# Nanobody edits against very short patch repair endonuclease

A leucine at the end of a helix sits in the middle of the site this nanobody covers on very short patch repair endonuclease, a bacterial DNA repair enzyme. All structures and binding effects here are model predictions, and experiments might show something different.

Target sequence: MDTLSKSERSKRMSLVRSRNTKPEQLVRLVLRALGYHFTTHDRALPGNPDFVFRKRKKVIFVHGCFWHRHTCFNGVRLPKSRKGFWIAKLERNIQRDRRNRRLVNKQGWRYMTIWECKMKHPSDLTGRITRFLESK

Starting nanobody: QVQLQESGGGLVQAGGSLRLSCAASGYTFPLEIMGWYRQAPGKEREFVAAILLDGITRYADSVKGRFTISRDNAKNTVYLQMNSLKPEDTAVYYCAALAERNGGPTLYWGQGTQVTVSS

Modelled complex:
């Protein structure tokens, strides 16, 4: 069943309103620990990427699995209440994400998407970030 | 609470070498990222080197080829071998480590050790 309970829906609504999410904060700390320079939430780039590395022409998107409809368990569930509203809103997010990734590539930037469900330990994140930022 | 203690700083002539050490206490698991930053008077703290638990290293361009970072995972200790030192390497060197605690991941800093390179 792909619908959320009232309690889960309340949590999802709270997460939608949050800023500086736990996944984003963890990525920031890893980047600082590794000595990378970056800017955040650049409005001049498609999708306002969470982290921007201008010299490297690379960006990182940090996505919540529910909000951005990741294929994992948390991303495929829908709230039981106001189902039509959530379907429309989440589908718009999916299409916007795809457009933003395409436009970022078209402008000569490379991107990485970090999903919250893939952030178990700093080591999982650290290796992925390093390989992405240091790749040619 | 994680505590970081640097040692090995001092005064050295240009062209000389120093080896810095930093031991972490208050954390029983190996730290994922350990590294070194430095700060000269009136300047921002800048990255020097970092080493991951699996041995992958990163260096600032200004120290590549002269400095070597290493770690002893069993002791949660990181080392910085600094060779061919230059006066512009003069700074307070800070140890840094990323650790996960009950309140989430936190970046910890040592108190610093002075390195002075005379011409």
């Amino acid at each position: 069943m792909d619908t959320l309970s009232k309690s889960e829906r309340s949590k999802r609504m709270s997460l939608v309103r949050s800023r500086n999410t736990k996944p984003e904060q963890l990525v920031r700390l890893v980047l600082r620990a590794l000595g990378y320079h970056f800017t955040t939430h650049d409005r001049a780039l498609p999708g306002n990427p969470d982290f921007v590395f201008r010299k490297r022409k690379k960006v990182i998107f940090v996505h919540g699995c529910f909000w951005h409809r990741h294929t994992c368990f948390n991303g495929v569930r829908l709230p039981k209440s106001r189902k039509g509203f959530w379907i429309a809103k989440l589908e718009r997010n999916i299409q916007r994400d795809r457009r933003n990734r395409r436009l970022v590539n078209k402008q000569g930037w490379r991107y990485m998407t970090i999903w919250e469900c893939k952030m178990k330990h700093p080591s999982d994140l650290t290796g992925r970030i390093t390989r992405f930022l240091e790749s040619k | 609470q994680v505590q970081l203690q640097e040692s090995g700083g001092g005064l050295v002539q240009a062209g000389g070498s120093l080896r810095l050490s930093c031991a972490a206490s208050g954390y029983t698991f190996p730290l994922e990222i350990m590294g070194w930053y430095r700060q000269a008077p009136g300047k921002e703290r800048e990255f020097v080197a970092a080493i991951l638990l699996d041995g992958i290293t990163r260096y600032a361009d200004s120290v590549k080829g002269r400095f070597t970072i290493s770690r002893d995972n069993a002791k949660n200790t990181v080392y910085l071998q600094m060779n061919s030192l230059k006066p512009e390497d003069t700074a307070v060197y800070y140890c840094a480590a990323l650790a996960e605690r009950n309140g989430g991941p936190t970046l910890y800093w040592g108190q610093g050790t002075q390195v002075t390179v005379s011409s």

Numbering runs sequentially along each chain, without an antibody scheme. The central leucine is target L34, surrounded by binder I33, F47, A50 and R58. Binder CDR3 lies along the same helix, over target L26, L29, V30 and A33, while CDR1 and CDR2 reach a second helix carrying target P122, S123 and T126. Each design is made from and compared with the parent sequence, meaning the best so far.

## E32Y, L98V and L107E

What happens when E32Y in CDR1 joins L98V and L107E in CDR3? The combination is predicted to be deleterious. Binder Y32 still meets target P122 and S123, but the shorter V98 loses target V30, and E107 moves from target A33 to L29. Thinner hydrophobic cover of the helix may be responsible, though no edit is isolated.

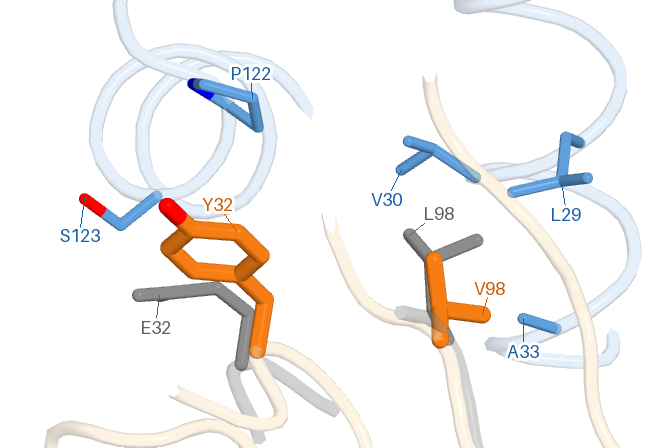
L98V and E32Y, with old side chains in gray, new ones in orange, and target L29, V30, A33, P122 and S123 in blue. Dashes in these pictures mark polar contacts in a single prediction; the discussion ignores those that don't recur across predictions.

## R58E

How does the CDR2 charge reversal R58E fare? It is predicted to be strongly deleterious. The arginine hydrogen-bonds to target Y36 and the L34 backbone and forms a salt bridge with target E134, despite lying near target R56. The variant cannot be placed reliably. Plausibly, glutamate fails to donate the backbone hydrogen bond and is repelled by E134.

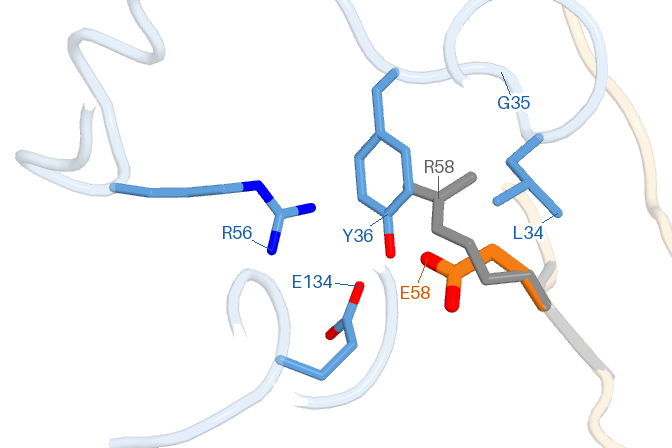
R58E laid onto the parent pose, beside target L34, Y36, R56 and E134.

## L31F and E32D

What do L31F and E32D do in CDR1? They are predicted to be neutral and are not kept. Binder position 31 has no steady contact with either side chain, and D32 rests against target P122 and S123 as glutamate does. A shorter acid appears to fit here.

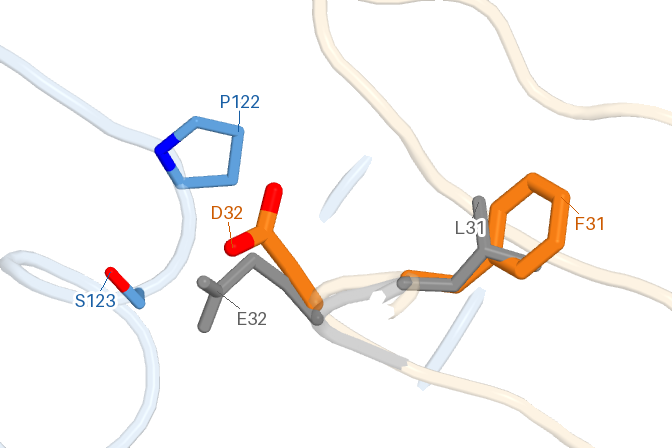
E32D and L31F with target P122 and S123.

## L98S and L107D

How does CDR3 respond to L98S and L107D? The predicted effect is severely deleterious. In the parent sequence, binder L98 covers target L29 and V30, and L107 touches target A33. No dependable pose emerges for the variant, perhaps because serine and aspartate are poor partners for this nonpolar surface.

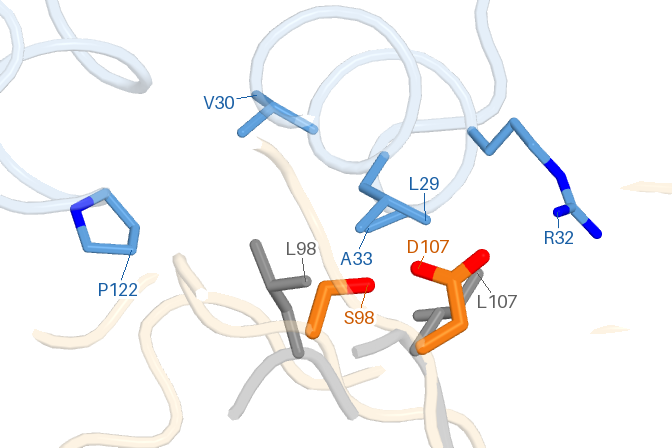
L98S and L107D laid onto the parent pose, near target L29, V30 and A33.

## L52N and R58S

What follows from L52N and R58S in CDR2? This pair is predicted to be strongly deleterious. Binder L52 ordinarily leans on target T126, while R58 bonds to target L34, Y36 and E134. The smaller polar replacements may give up both attachments, but the pose is uncertain and the effects cannot be separated.

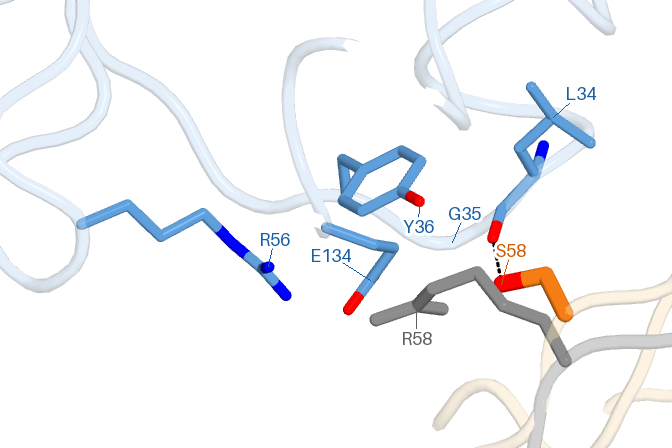
R58S with target L34, G35, Y36, R56 and E134.

## A50F, L98M and E100Y

What comes of A50F in CDR2 with L98M and E100Y in CDR3? Together they are predicted to be highly deleterious. Beforehand, binder A50 sits against target L34, L98 meets target L29 and V30, and E100 grazes target P122. The variant has no trustworthy placement. Crowding by phenylalanine at position 50 is one possible cause.

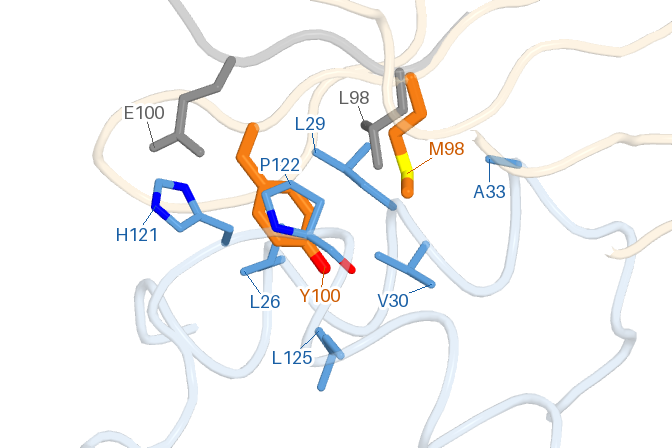
E100Y and L98M laid onto the parent pose, near target L26, L29, V30 and P122.

## E32I and L52Y

Where do E32I and L52Y leave the design? They are predicted to be deleterious. Binder I32 gives up target P122 and S123 and only brushes T126, which Y52 contacts much as leucine does. Framework Y37 gains a hydrogen bond to the target A33 backbone, apparently too little to compensate.

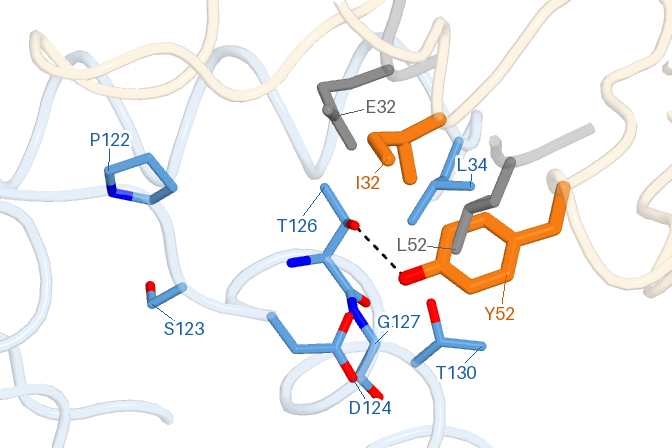
L52Y and E32I with target L34, P122, S123 and T126.

## P105A

What does P105A do in CDR3? This edit is predicted to be beneficial, and it enters the parent sequence. Proline lies against target L26 and L29, whereas alanine only skims them and P122. Elsewhere, binder E100 gains a hydrogen bond to target H121, and E32 reaches target T126. Removing the proline ring may let the loop and its neighbours settle better.

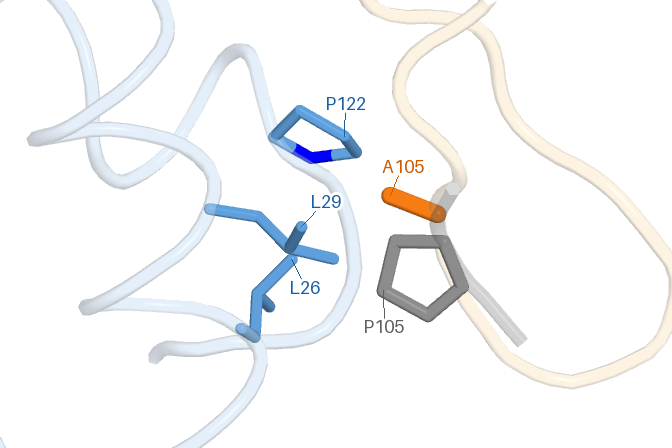
P105A with target L26, L29 and P122.

## L98M, E100Q and L107I

How do the conservative edits L98M, E100Q and L107I fare? The prediction is a deleterious change. Binder M98 lacks leucine's contact with target P122, Q100 exchanges the target H121 hydrogen bond for contact with L26, and E32 leaves target T126. Binder I107 does extend to target L29 and R32, so these mixed changes single out no cause.

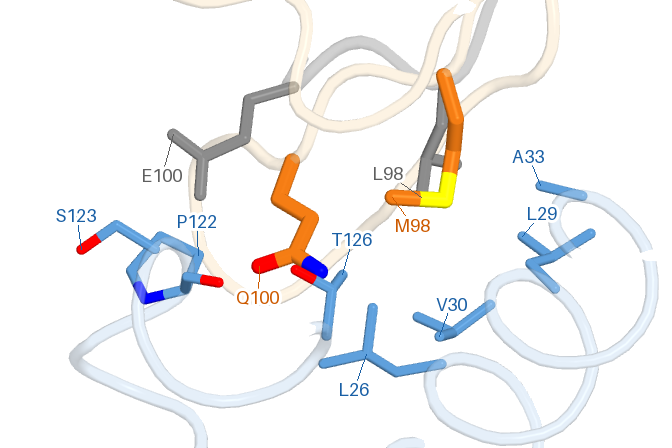
L98M and E100Q with target L26, L29, V30 and P122.

## G104I

What does adding a side chain through G104I do? It is predicted to be neutral, so glycine stays. This CDR3 position has no lasting contact as glycine, and isoleucine only grazes target V16 and R17, outside the main site.

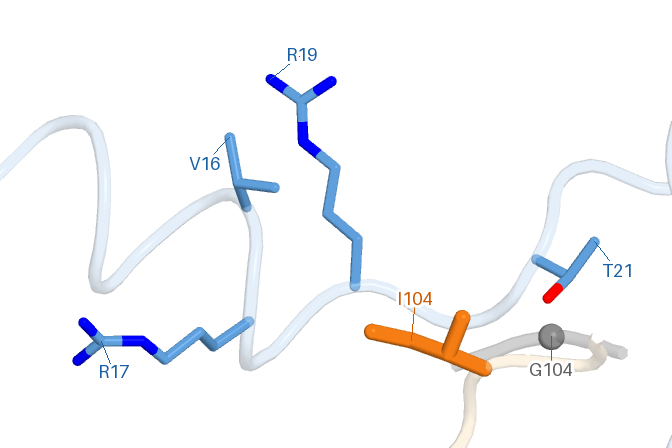
G104I near target V16 and R17, with the old binder laid onto the new pose.

## R58N and E100I

What results from pairing R58N with E100I? The predicted effect is neutral, leaving the parent sequence unchanged. Binder N58 keeps the hydrogen bond to the target L34 backbone but loses the bonds to Y36 and E134. Binder I100 keeps target P122 and releases H121. Each edit may be harmless, or one may offset the other.

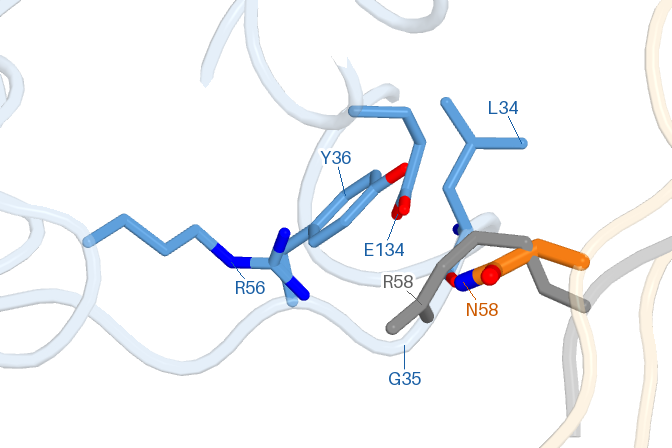
R58N with target L34, Y36, R56 and E134.

## I33V and D54S

How do I33V in CDR1 and D54S in CDR2 compare with the parent sequence? They are predicted to be beneficial, and both are carried forward. Binder V33 retains target A33 and L34 but no longer reaches V30 or T126. Binder position 54 makes no steady contact before or after, so the contacts do not explain the gain.

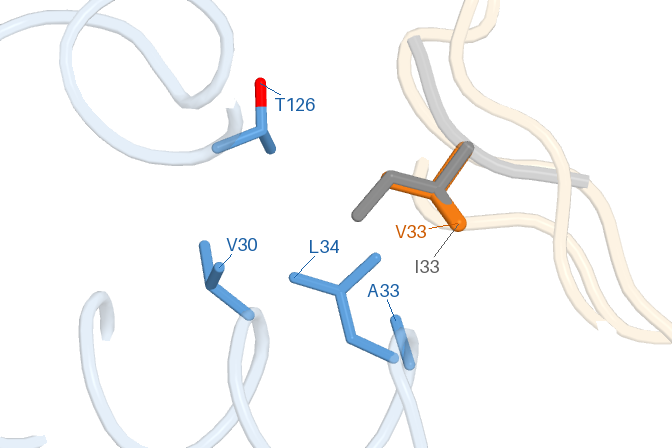
I33V with target V30, A33, L34 and T126.

## E32A, R58N and A105V

What happens with E32A, R58N and A105V, one in each CDR? The set is predicted to be strongly deleterious. The nanobody shifts: V105 engages target M119 through P122, A32 retains only target P122, and N58 bonds to the backbone of target A33 instead of L34. Binder V33 also leaves target L34, and Y37 loses its bond to the target R32 backbone. The new contacts seem a poor substitute for the central ones.

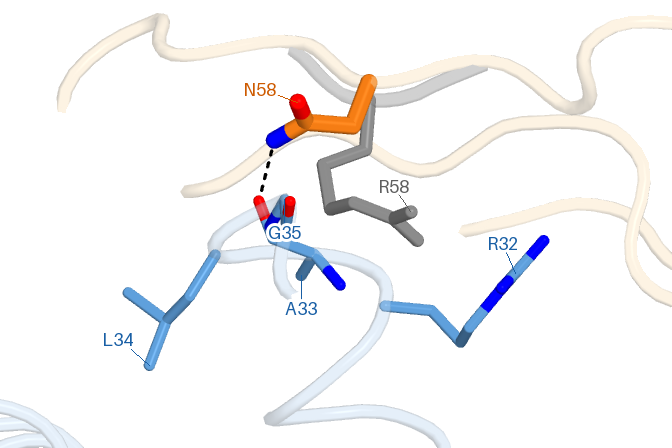
R58N near target R32, A33, L34 and G35, with the old binder laid onto the new pose.

## L31F, V33I and E100I

What do L31F, the reversion V33I and E100I do together? They are predicted to be beneficial and join the parent sequence. Binder I33 regains target V30, and I100 trades target H121 for L26 while keeping P122. Binder E32 gains hydrogen bonds to target S123, and F31 has no steady partner. Fuller nonpolar coverage may explain the gain, but no single edit can take the credit.

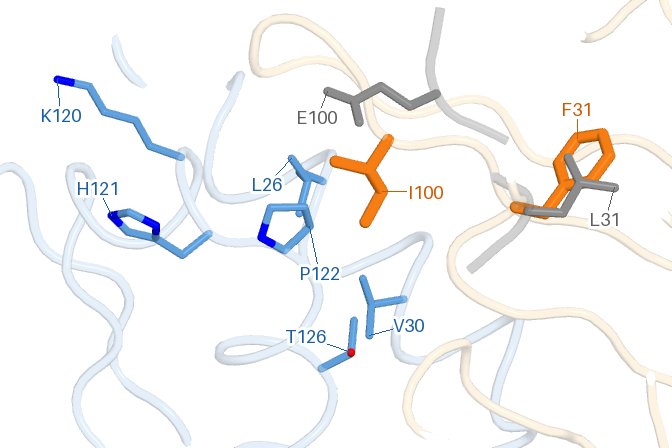
E100I and L31F with target L26, V30, H121 and P122.

## R58K

How does R58K, which preserves the charge, fare? It is predicted to be neutral, and arginine remains. Lysine keeps the hydrogen bond to the target L34 backbone and lies against Y36, without bonding to Y36 or E134. This suggests that the salt bridge is dispensable.

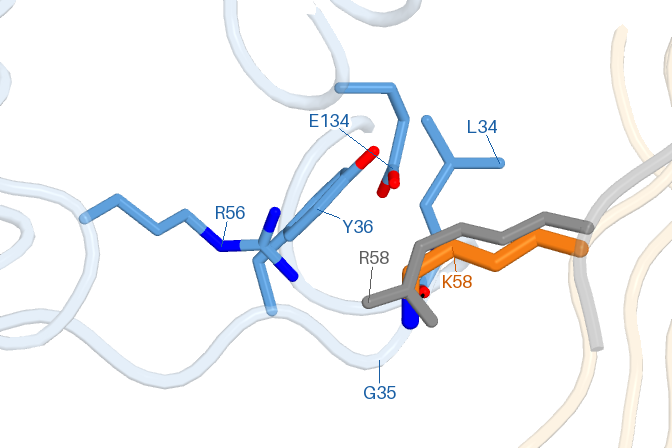
R58K with target L34, Y36, R56 and E134.

## E32S, I56T and I100Q

What is the effect of E32S, I56T and I100Q? These edits are predicted to be deleterious. Binder S32 loses glutamate's hydrogen bonds to target S123 and T126, and T56 in CDR2 gives up light contact with target G127, T130 and R131. Binder Q100 still meets target L26 and P122. A looser hold on the second helix is a plausible reason.

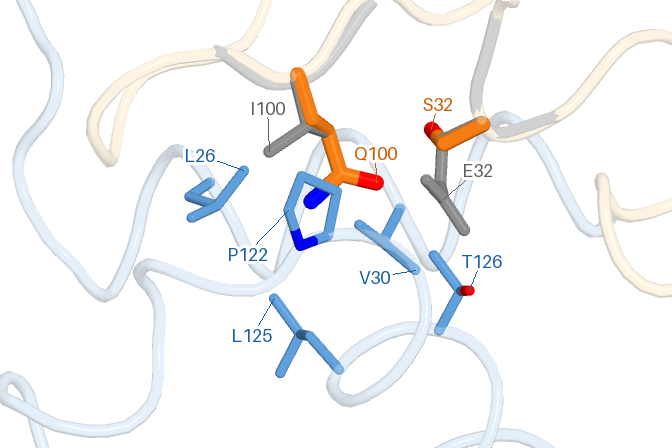
I100Q and E32S near target L26, P122 and T126, with the old binder laid onto the new pose.

## E32V, L53Q and R58M

Where do E32V, L53Q and R58M lead? The outcome is predicted to be severely deleterious. Binder L53 only brushes target S123 in the parent sequence, whereas E32 and R58 supply hydrogen bonds that valine and methionine side chains cannot replace. That loss may be why no reliable pose is found.

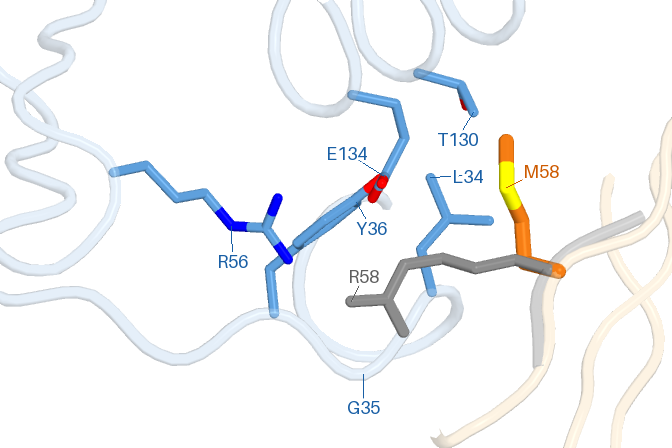
R58M laid onto the parent pose, beside target L34, Y36 and E134.

## L53V, R58Q and T106N

What do L53V, R58Q and T106N bring? They are predicted to be strongly deleterious. Binder positions 53 and 106 keep their faint contacts with target S123 and L29, respectively. Binder Q58 hydrogen-bonds to target Y36 and E134 but misses the L34 backbone, and E32 loses its bond to the target S123 backbone. These backbone bonds may be the important losses, though the edits are not separated.

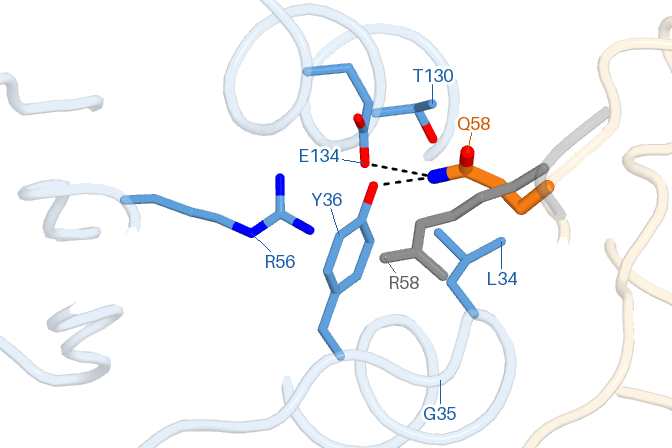
R58Q with target L34, Y36, R56 and E134.

## The resulting design

The best design comes from the L31F, V33I and E100I step. It differs from the start by L31F, D54S, E100I and P105A, which together are predicted to be strongly beneficial.

Final nanobody: QVQLQESGGGLVQAGGSLRLSCAASGYTFPFEIMGWYRQAPGKEREFVAAILLSGITRYADSVKGRFTISRDNAKNTVYLQMNSLKPEDTAVYYCAALAIRNGGATLYWGQGTQVTVSS

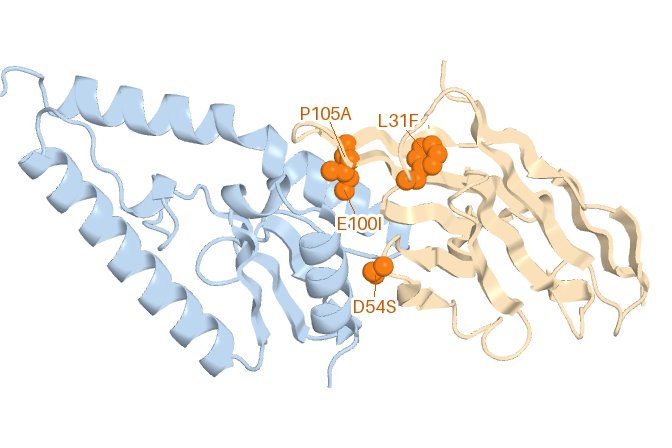
The final complex, with the target in pale blue, the binder in pale orange and side chains that differ from the start as orange spheres.

## What this target wants from a binder

The predictions favor nonpolar cover along the helix from target L26 to L34. Binder I33, F47, a small A50 and L52 surround target L34, while binder L98, I100, A105 and L107 extend the cover toward target L26, L29, V30 and P122. Alanine is preferred to proline at binder position 105, and every design replacing L98 fares worse, although always alongside other edits.

Hydrogen bonds frame this patch. Binder Y37 holds the target R32 backbone, and an acid at binder position 32 suits the region around target S123 and T126. Binder position 58 appears to need a donor that reaches the target L34 backbone, as arginine and lysine do and asparagine does in one setting. The predictions argue against glutamate at 58 and, less directly, against losing the acid at 32, adding bulk at 50, or putting small polar or acidic side chains at 98 and 107.